# Substitutions in a minibinder against a Clostridium ESAT-6-like protein

The target is an ESAT-6-like protein from Clostridium.

Target sequence: MLRCDITPEELKSSAKIFKSKSDEIMSRISGLKTSVDICGATWQGLGHDAFENKYKTIEKDIRNIAKNLDHIAWELNKTADSLKQADEREKRNFRAIF

Starting binder sequence: DERERRRKELAKFLEEKEEEFDFFSIKDFKEFLGEILEEEKKDDDDDDDDGGEDKEEIKERVKEFIKLLDAILNALEEAEKFIKKLPKLLEINE

This is the structural model for those sequences.
């Protein structure tokens, strides 16, 4: 039997991976912000201004990517549920025929 | 049928999301931090004695910042590998 289709369970497993990565990234960016605040209290001069400007850019980009990973996880779960619902509908139709 | 349509819709969504993954600003920032670290080493033979201790603290914090940034990049690159793989698997009909 040839079967190339991803299963609802595989989609749910993939969703967990993306959600886990999103959670990890959000936690790590919070740690970065703490380091930025400490550096701001210690580091002065033109290098500090460039550092802060570049940090603001990357913080926004990192948080947007993490939100995209959450959205991907949500879509994977939604698709898995939809495929499960289609399977349950097919199961009910088979039972009605028996 | 409905299952094939849902898989195709998910594959299209994932391909669109893949195009939104761009790590250039993060890699640029890491390079910038590395350049700061190189400049700190060249100025070690300065007459300012108090500067030596402050420079060493800044250097250590920049090193820690680069480590944290590398961990984020690694997680992002792993996620990118997964999102590149999934659309192709969803489009296989046999």
């Amino acid at each position: 039997m040839l079967r190339c289709d991803i299963t609802p369970e595989e989609l749910k497993s993939s969703a967990k991976i993306f959600k886990s990565k999103s959670d990890e990234i959000m936690s790590r960016i919070s740690g970065l912000k703490t380091s930025v605040d400490i550096c701001g209290a210690t580091w002065q001069g033109l290098g500090h201004d460039a550092f802060e400007n570049k940090y603001k850019t990357i913080e926004k980009d990192i948080r947007n990517i993490a939100k995209n990973l959450d959205h991907i996880a949500w879509e994977l779960n939604k698709t898995a549920d939809s495929l499960k619902q289609a399977d349950e509908r097919e199961k009910r139709n088979f039972r009605a025929i028996f | 049928d409905e299952r094939e349509r849902r898989r195709k819709e998910l594959a299209k969504f994932l391909e669109e999301k893949e195009e939104e993954f761009d790590f250039f600003s993060i890699k640029d920032f890491k390079e910038f931090l590395g350049e700061i670290l190189e400049e700190e080493k060249k100025d070690d033979d300065d007459d300012d004695d108090d500067g030596g201790e402050d420079k060493e603290e800044i250097k250590e914090r920049v090193k820690e910042f680069i480590k944290l940034l590398d961990a984020i990049l690694n997680a992002l690159e792993e996620a990118e590998k997964f999102i590149k793989k999934l659309p192709k698997l969803l489009e296989i009909n046999e």

All structures and effects on binding are computed predictions, with no experimental test behind them.

1. Substituting L to I at position 10 of the binder leaves predicted binding unchanged. Both isomers rest against target E75, L76 and T79 from helix 1, so isoleucine appears to fill the same role here. The starting design remains the reference, the design on which substitutions are made and against which they are judged.

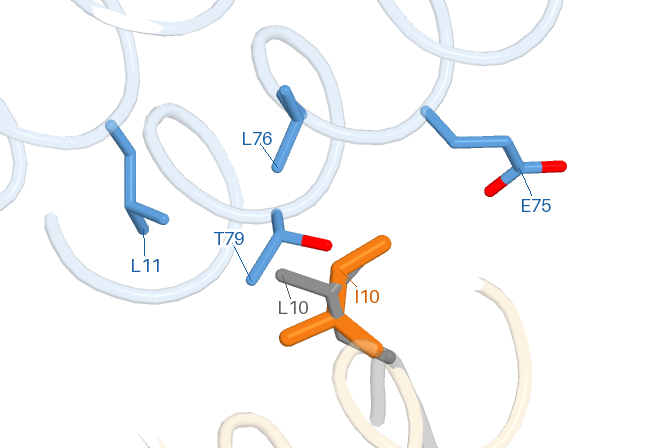
L to I at position 10, with the old side chain gray, the new one orange, and target residues, including E75, L76 and T79, blue. Only one of the repeated predictions is pictured each time, with dashes for its possible hydrogen bonds; the text follows the consensus of the predictions, so the two can differ.

2. With I to A at position 92, predicted affinity is about the same. This residue in the binder's tail touches target C4 in either form, suggesting that the larger side chain adds little. The substitution is not kept.

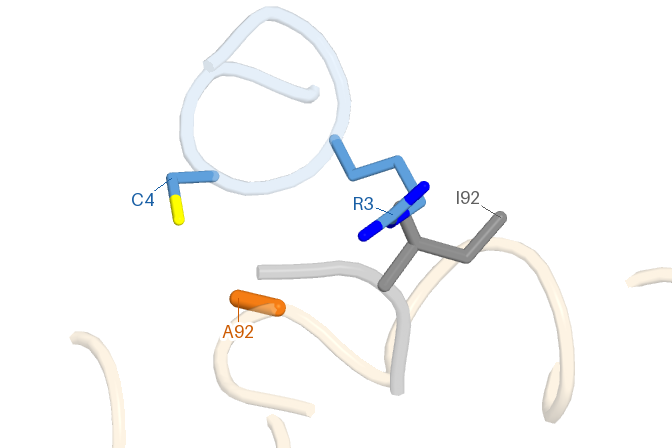
I to A at position 92, beside target R3 and C4.

3. Combining I to L at position 72 with A to Q at position 75 has no clear effect on predicted binding. In helix 3, binder residue 72 trades target L32 for I25. Residue 75 leaves I25 to lie against target E24 and R28 and hydrogen-bond to K21. These exchanges may offset one another, and the reference stands.

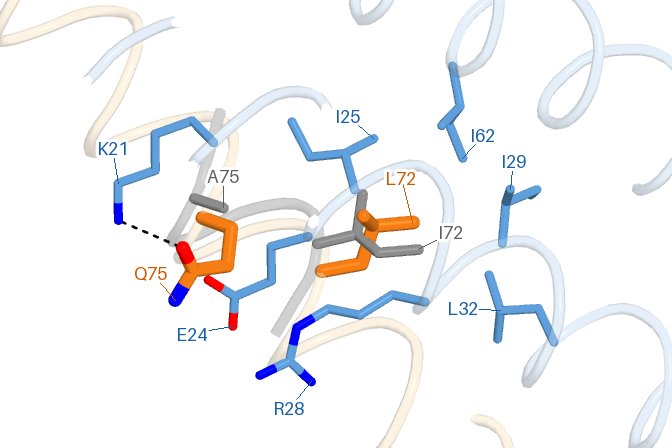
I to L at position 72 and A to Q at position 75, with target K21, E24, I25, R28 and L32.

4. Together, L to I at position 10 and I to A at position 92 are expected to leave affinity much as it is. Binder I10 preserves the leucine's contacts, while A92 only grazes target C4. The pair behaves like each substitution alone and is set aside.

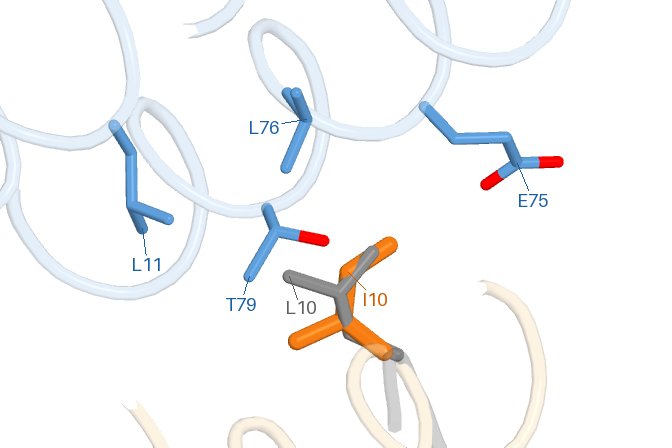
L to I at position 10, among target L11, E75, L76 and T79.

5. For F to W at position 21 with L to F at position 33, predicted binding is weaker. Binder W21, in a loop, retains target I65 and L69 but loses I72, and nearby E20 and F23 also lose contacts. In helix 2, F33 keeps target F51 and adds W43. The bulky indole may disturb the loop, although neither substitution is tested alone. Both are dropped.

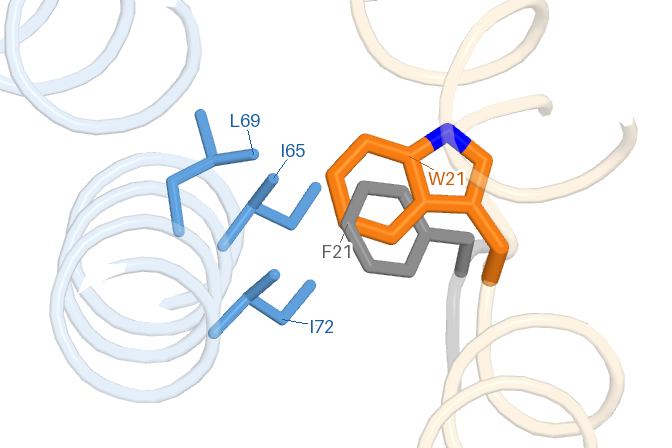
F to W at position 21, with target I65, L69 and I72.

6. Substituting E to A at position 94 makes no appreciable difference to predicted binding. The binder's terminal residue has no stable contact with the target before or after, which probably explains why its charge matters little. The reference is retained.

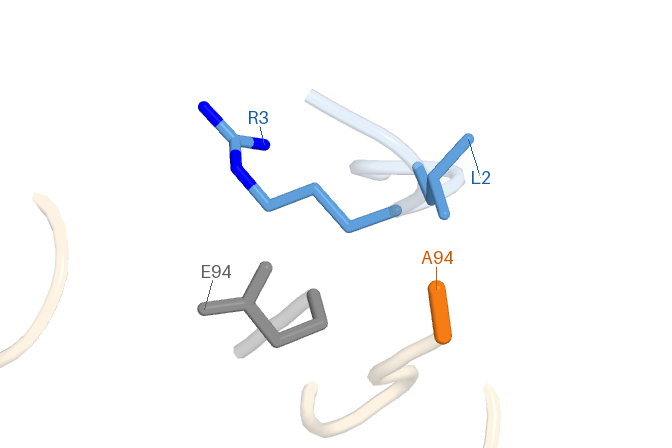
E to A at position 94 near target L2 and R3, with the old binder superimposed on the new pose.

7. The substitution L to N at position 68 is expected to enhance affinity. Leucine at this helix 3 site contacts target L32; asparagine keeps that contact and adds a hydrogen bond to target R28. A small amide plausibly suits this boundary between nonpolar and charged surface, though contacts also shift elsewhere. This design becomes the reference.

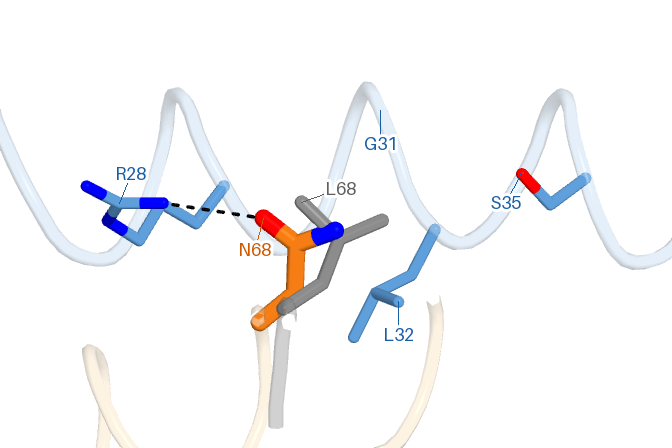
L to N at position 68, with target R28, G31, L32 and S35.

8. Pairing K to V at position 17 with F to Y at position 32 gives a large predicted gain. In helix 1, V17 keeps target I72 but gives up H71 and a hydrogen bond to target N68. In helix 2, Y32 loses target A50, stays against F51 and K54, and hydrogen-bonds to the F51 backbone. The added hydroxyl may anchor the ring, and valine may suit its nonpolar neighbor, but their contributions cannot be separated. Both join binder N68 in the new reference.

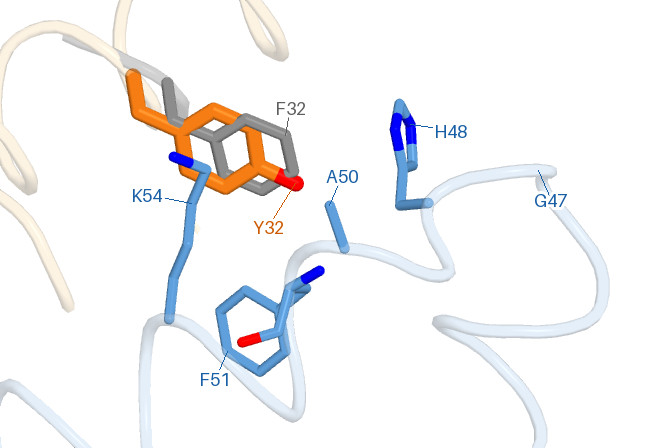
F to Y at position 32, with target A50, F51 and K54.

9. With F to M at position 13, predicted binding is much weaker. The helix 1 phenylalanine spans target H71, I72 and E75, whereas methionine loses H71. A flexible chain probably covers this patch less well than a flat, rigid ring. The reference keeps F13.

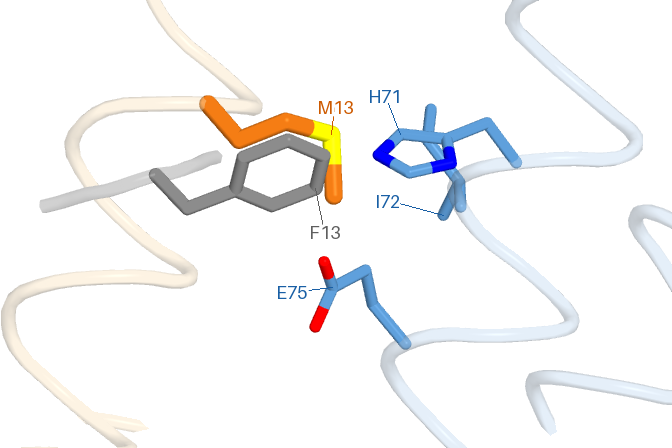
F to M at position 13, with target H71, I72 and E75.

10. A design carrying F to M at position 13 and F to A at position 65 shows a large predicted loss. Here M13 reaches all of the ring's target partners, hinting that shape matters beyond simple contact. In helix 3, F65 lies against target L32, V36, F51 and Y55, while A65 merely brushes L32 and S35. Design 9 shows that the methionine alone can produce such a loss. Neither substitution is kept.

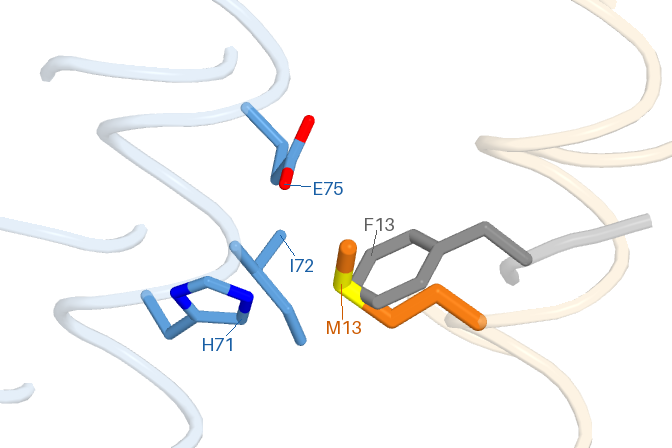
F to M at position 13, beside target H71, I72 and E75.

11. When E to V at position 40 accompanies F to A at position 65, predicted binding is essentially unchanged. Valine in helix 2 forfeits the glutamate's hydrogen bond to target H48, and alanine again gives up most of the ring's packing. New contacts appear elsewhere, including binder I36 with target F51, but they do not clearly explain the tolerance. The reference stands.

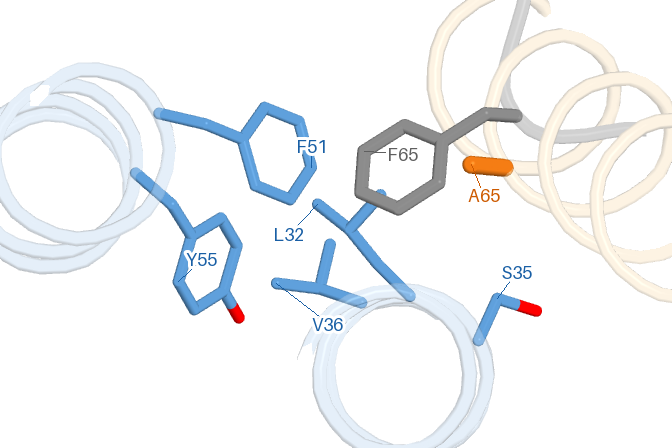
F to A at position 65, with target L32, S35, V36, F51 and Y55.

12. Made on the current reference, L to I at position 10 is expected to reduce affinity sharply. Unlike in designs 1 and 4, isoleucine loses target L76. Binder R3 also loses its salt bridge to target E90, and R6 its hydrogen bond to target S82. The fit of a β-branched residue here seems to depend on the rest of the binder. Leucine stays.

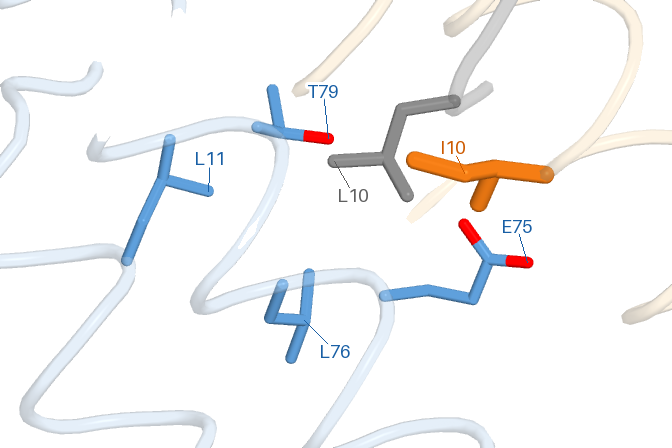
L to I at position 10, with target L11, E75, L76 and T79.

13. Predicted binding is greatly reduced by R to I at position 3 combined with F to M at position 13. At the start of helix 1, isoleucine still touches target L83 but cannot form arginine's salt bridges with target D87 and E90. Binder M13 keeps the ring's partners, yet it is unfavorable alone, so the cost of losing the bridges is uncertain. The pair is discarded.

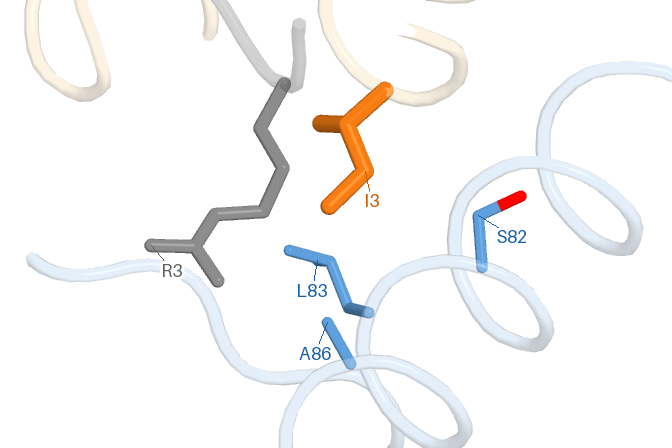
R to I at position 3 near target S82, L83 and A86, with the old binder superimposed on the new pose.

14. Introducing A to I at position 71 and L to Y at position 76 brings a large predicted loss. In the reference's helix 3, A71 meets target R28, and L76 meets target I25 and I65. The altered binder cannot be placed reliably, so crowding by the larger side chains is only a conjecture. Neither is carried forward.

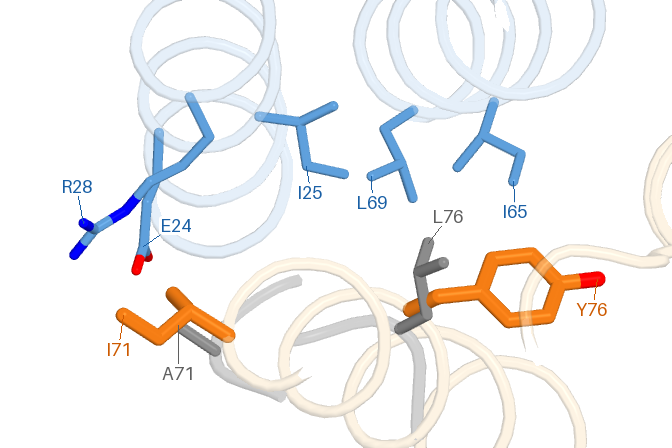
A to I at position 71 and L to Y at position 76, with target I25, R28 and I65.

15. With I to V at position 36 and I to L at position 58, predicted affinity holds about level. The shorter V36 in helix 2 loses target H48, while L58 in helix 3 keeps target L46 but loses T42 and W43. These contacts appear dispensable in this combination. The reference is unchanged.

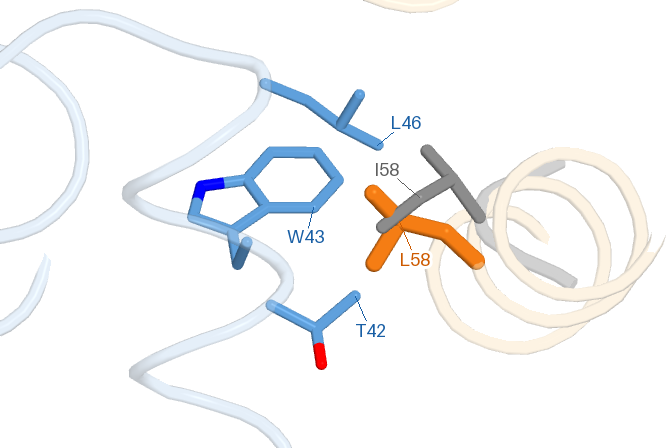
I to L at position 58, with target T42, W43 and L46.

16. Substituting A to I at position 75 makes predicted binding far weaker. Isoleucine keeps target K21 and I25 and adds E24, but distant binder residues I36 and I58 lose contacts. Glutamine is tolerated here in design 3, in a different background, so branching or nonpolar character may matter more than size alone. Alanine is retained.

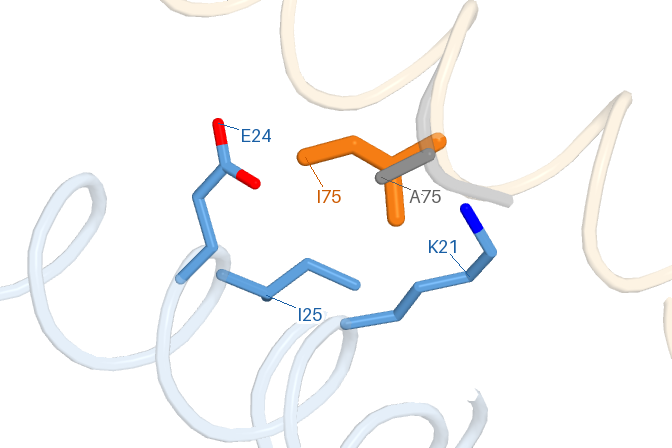
A to I at position 75, with target K21, E24 and I25.

17. The substitution L to T at position 89 is expected to reduce affinity. Near the end of helix 3, leucine rests on target I6, which the shorter, more polar threonine scarcely reaches. Binder Y32 also loses its hydrogen bond to the target backbone. Either change could contribute, and the substitution is dropped.

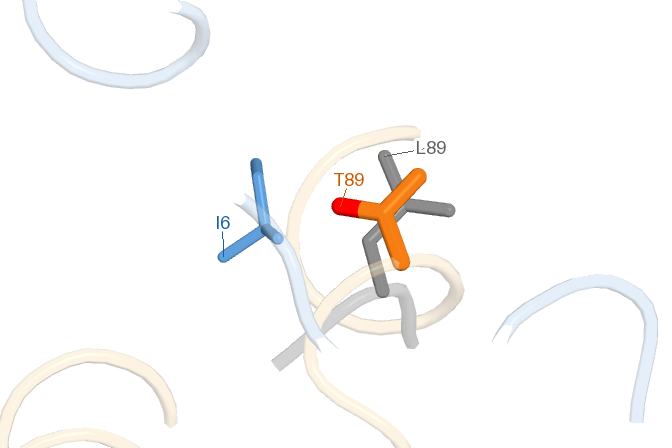
L to T at position 89, beside target I6.

Design 8 is the best overall, with predicted binding far stronger than that of the starting binder. It carries K to V at position 17, F to Y at position 32 and L to N at position 68.

Final binder sequence: DERERRRKELAKFLEEVEEEFDFFSIKDFKEYLGEILEEEKKDDDDDDDDGGEDKEEIKERVKEFIKNLDAILNALEEAEKFIKKLPKLLEINE

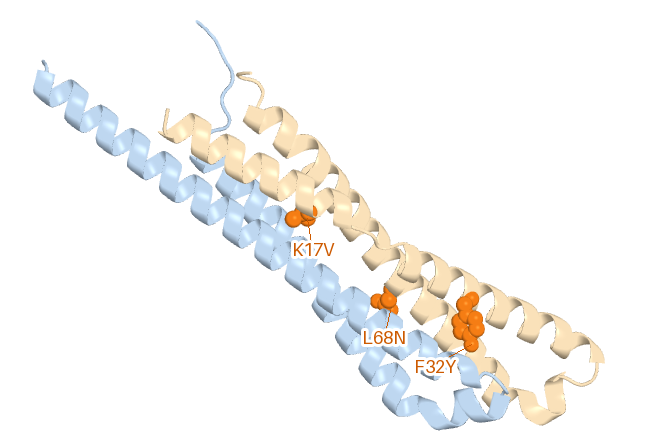
The final complex, with the target pale blue, the binder pale orange, and side chains that differ from the start as orange spheres.

For this target, the predictions favor nonpolar packing along its helices, supplemented by well-placed hydrogen bonds. They favor asparagine at binder position 68, facing target R28, and, as a pair, valine at 17 against target I72 and tyrosine at 32 reaching the target F51 backbone. They also favor keeping phenylalanine at 13, leucine at 10 and 89, and alanine at 75. Binder R3 supplies salt bridges, though its contribution is not isolated. Binder F29, F82 and L86 add modeled packing but are never varied.

The substitutions to avoid, on these predictions, are methionine at 13, threonine at 89, and isoleucine at 75 or, in the final background, at 10. The enlargements tried jointly at 21 and 33, and at 71 and 76, are also unfavorable. Tail positions 92 and 94 accept alanine, and the paired substitutions at 36 and 58, or at 40 and 65, are tolerated without a predicted gain.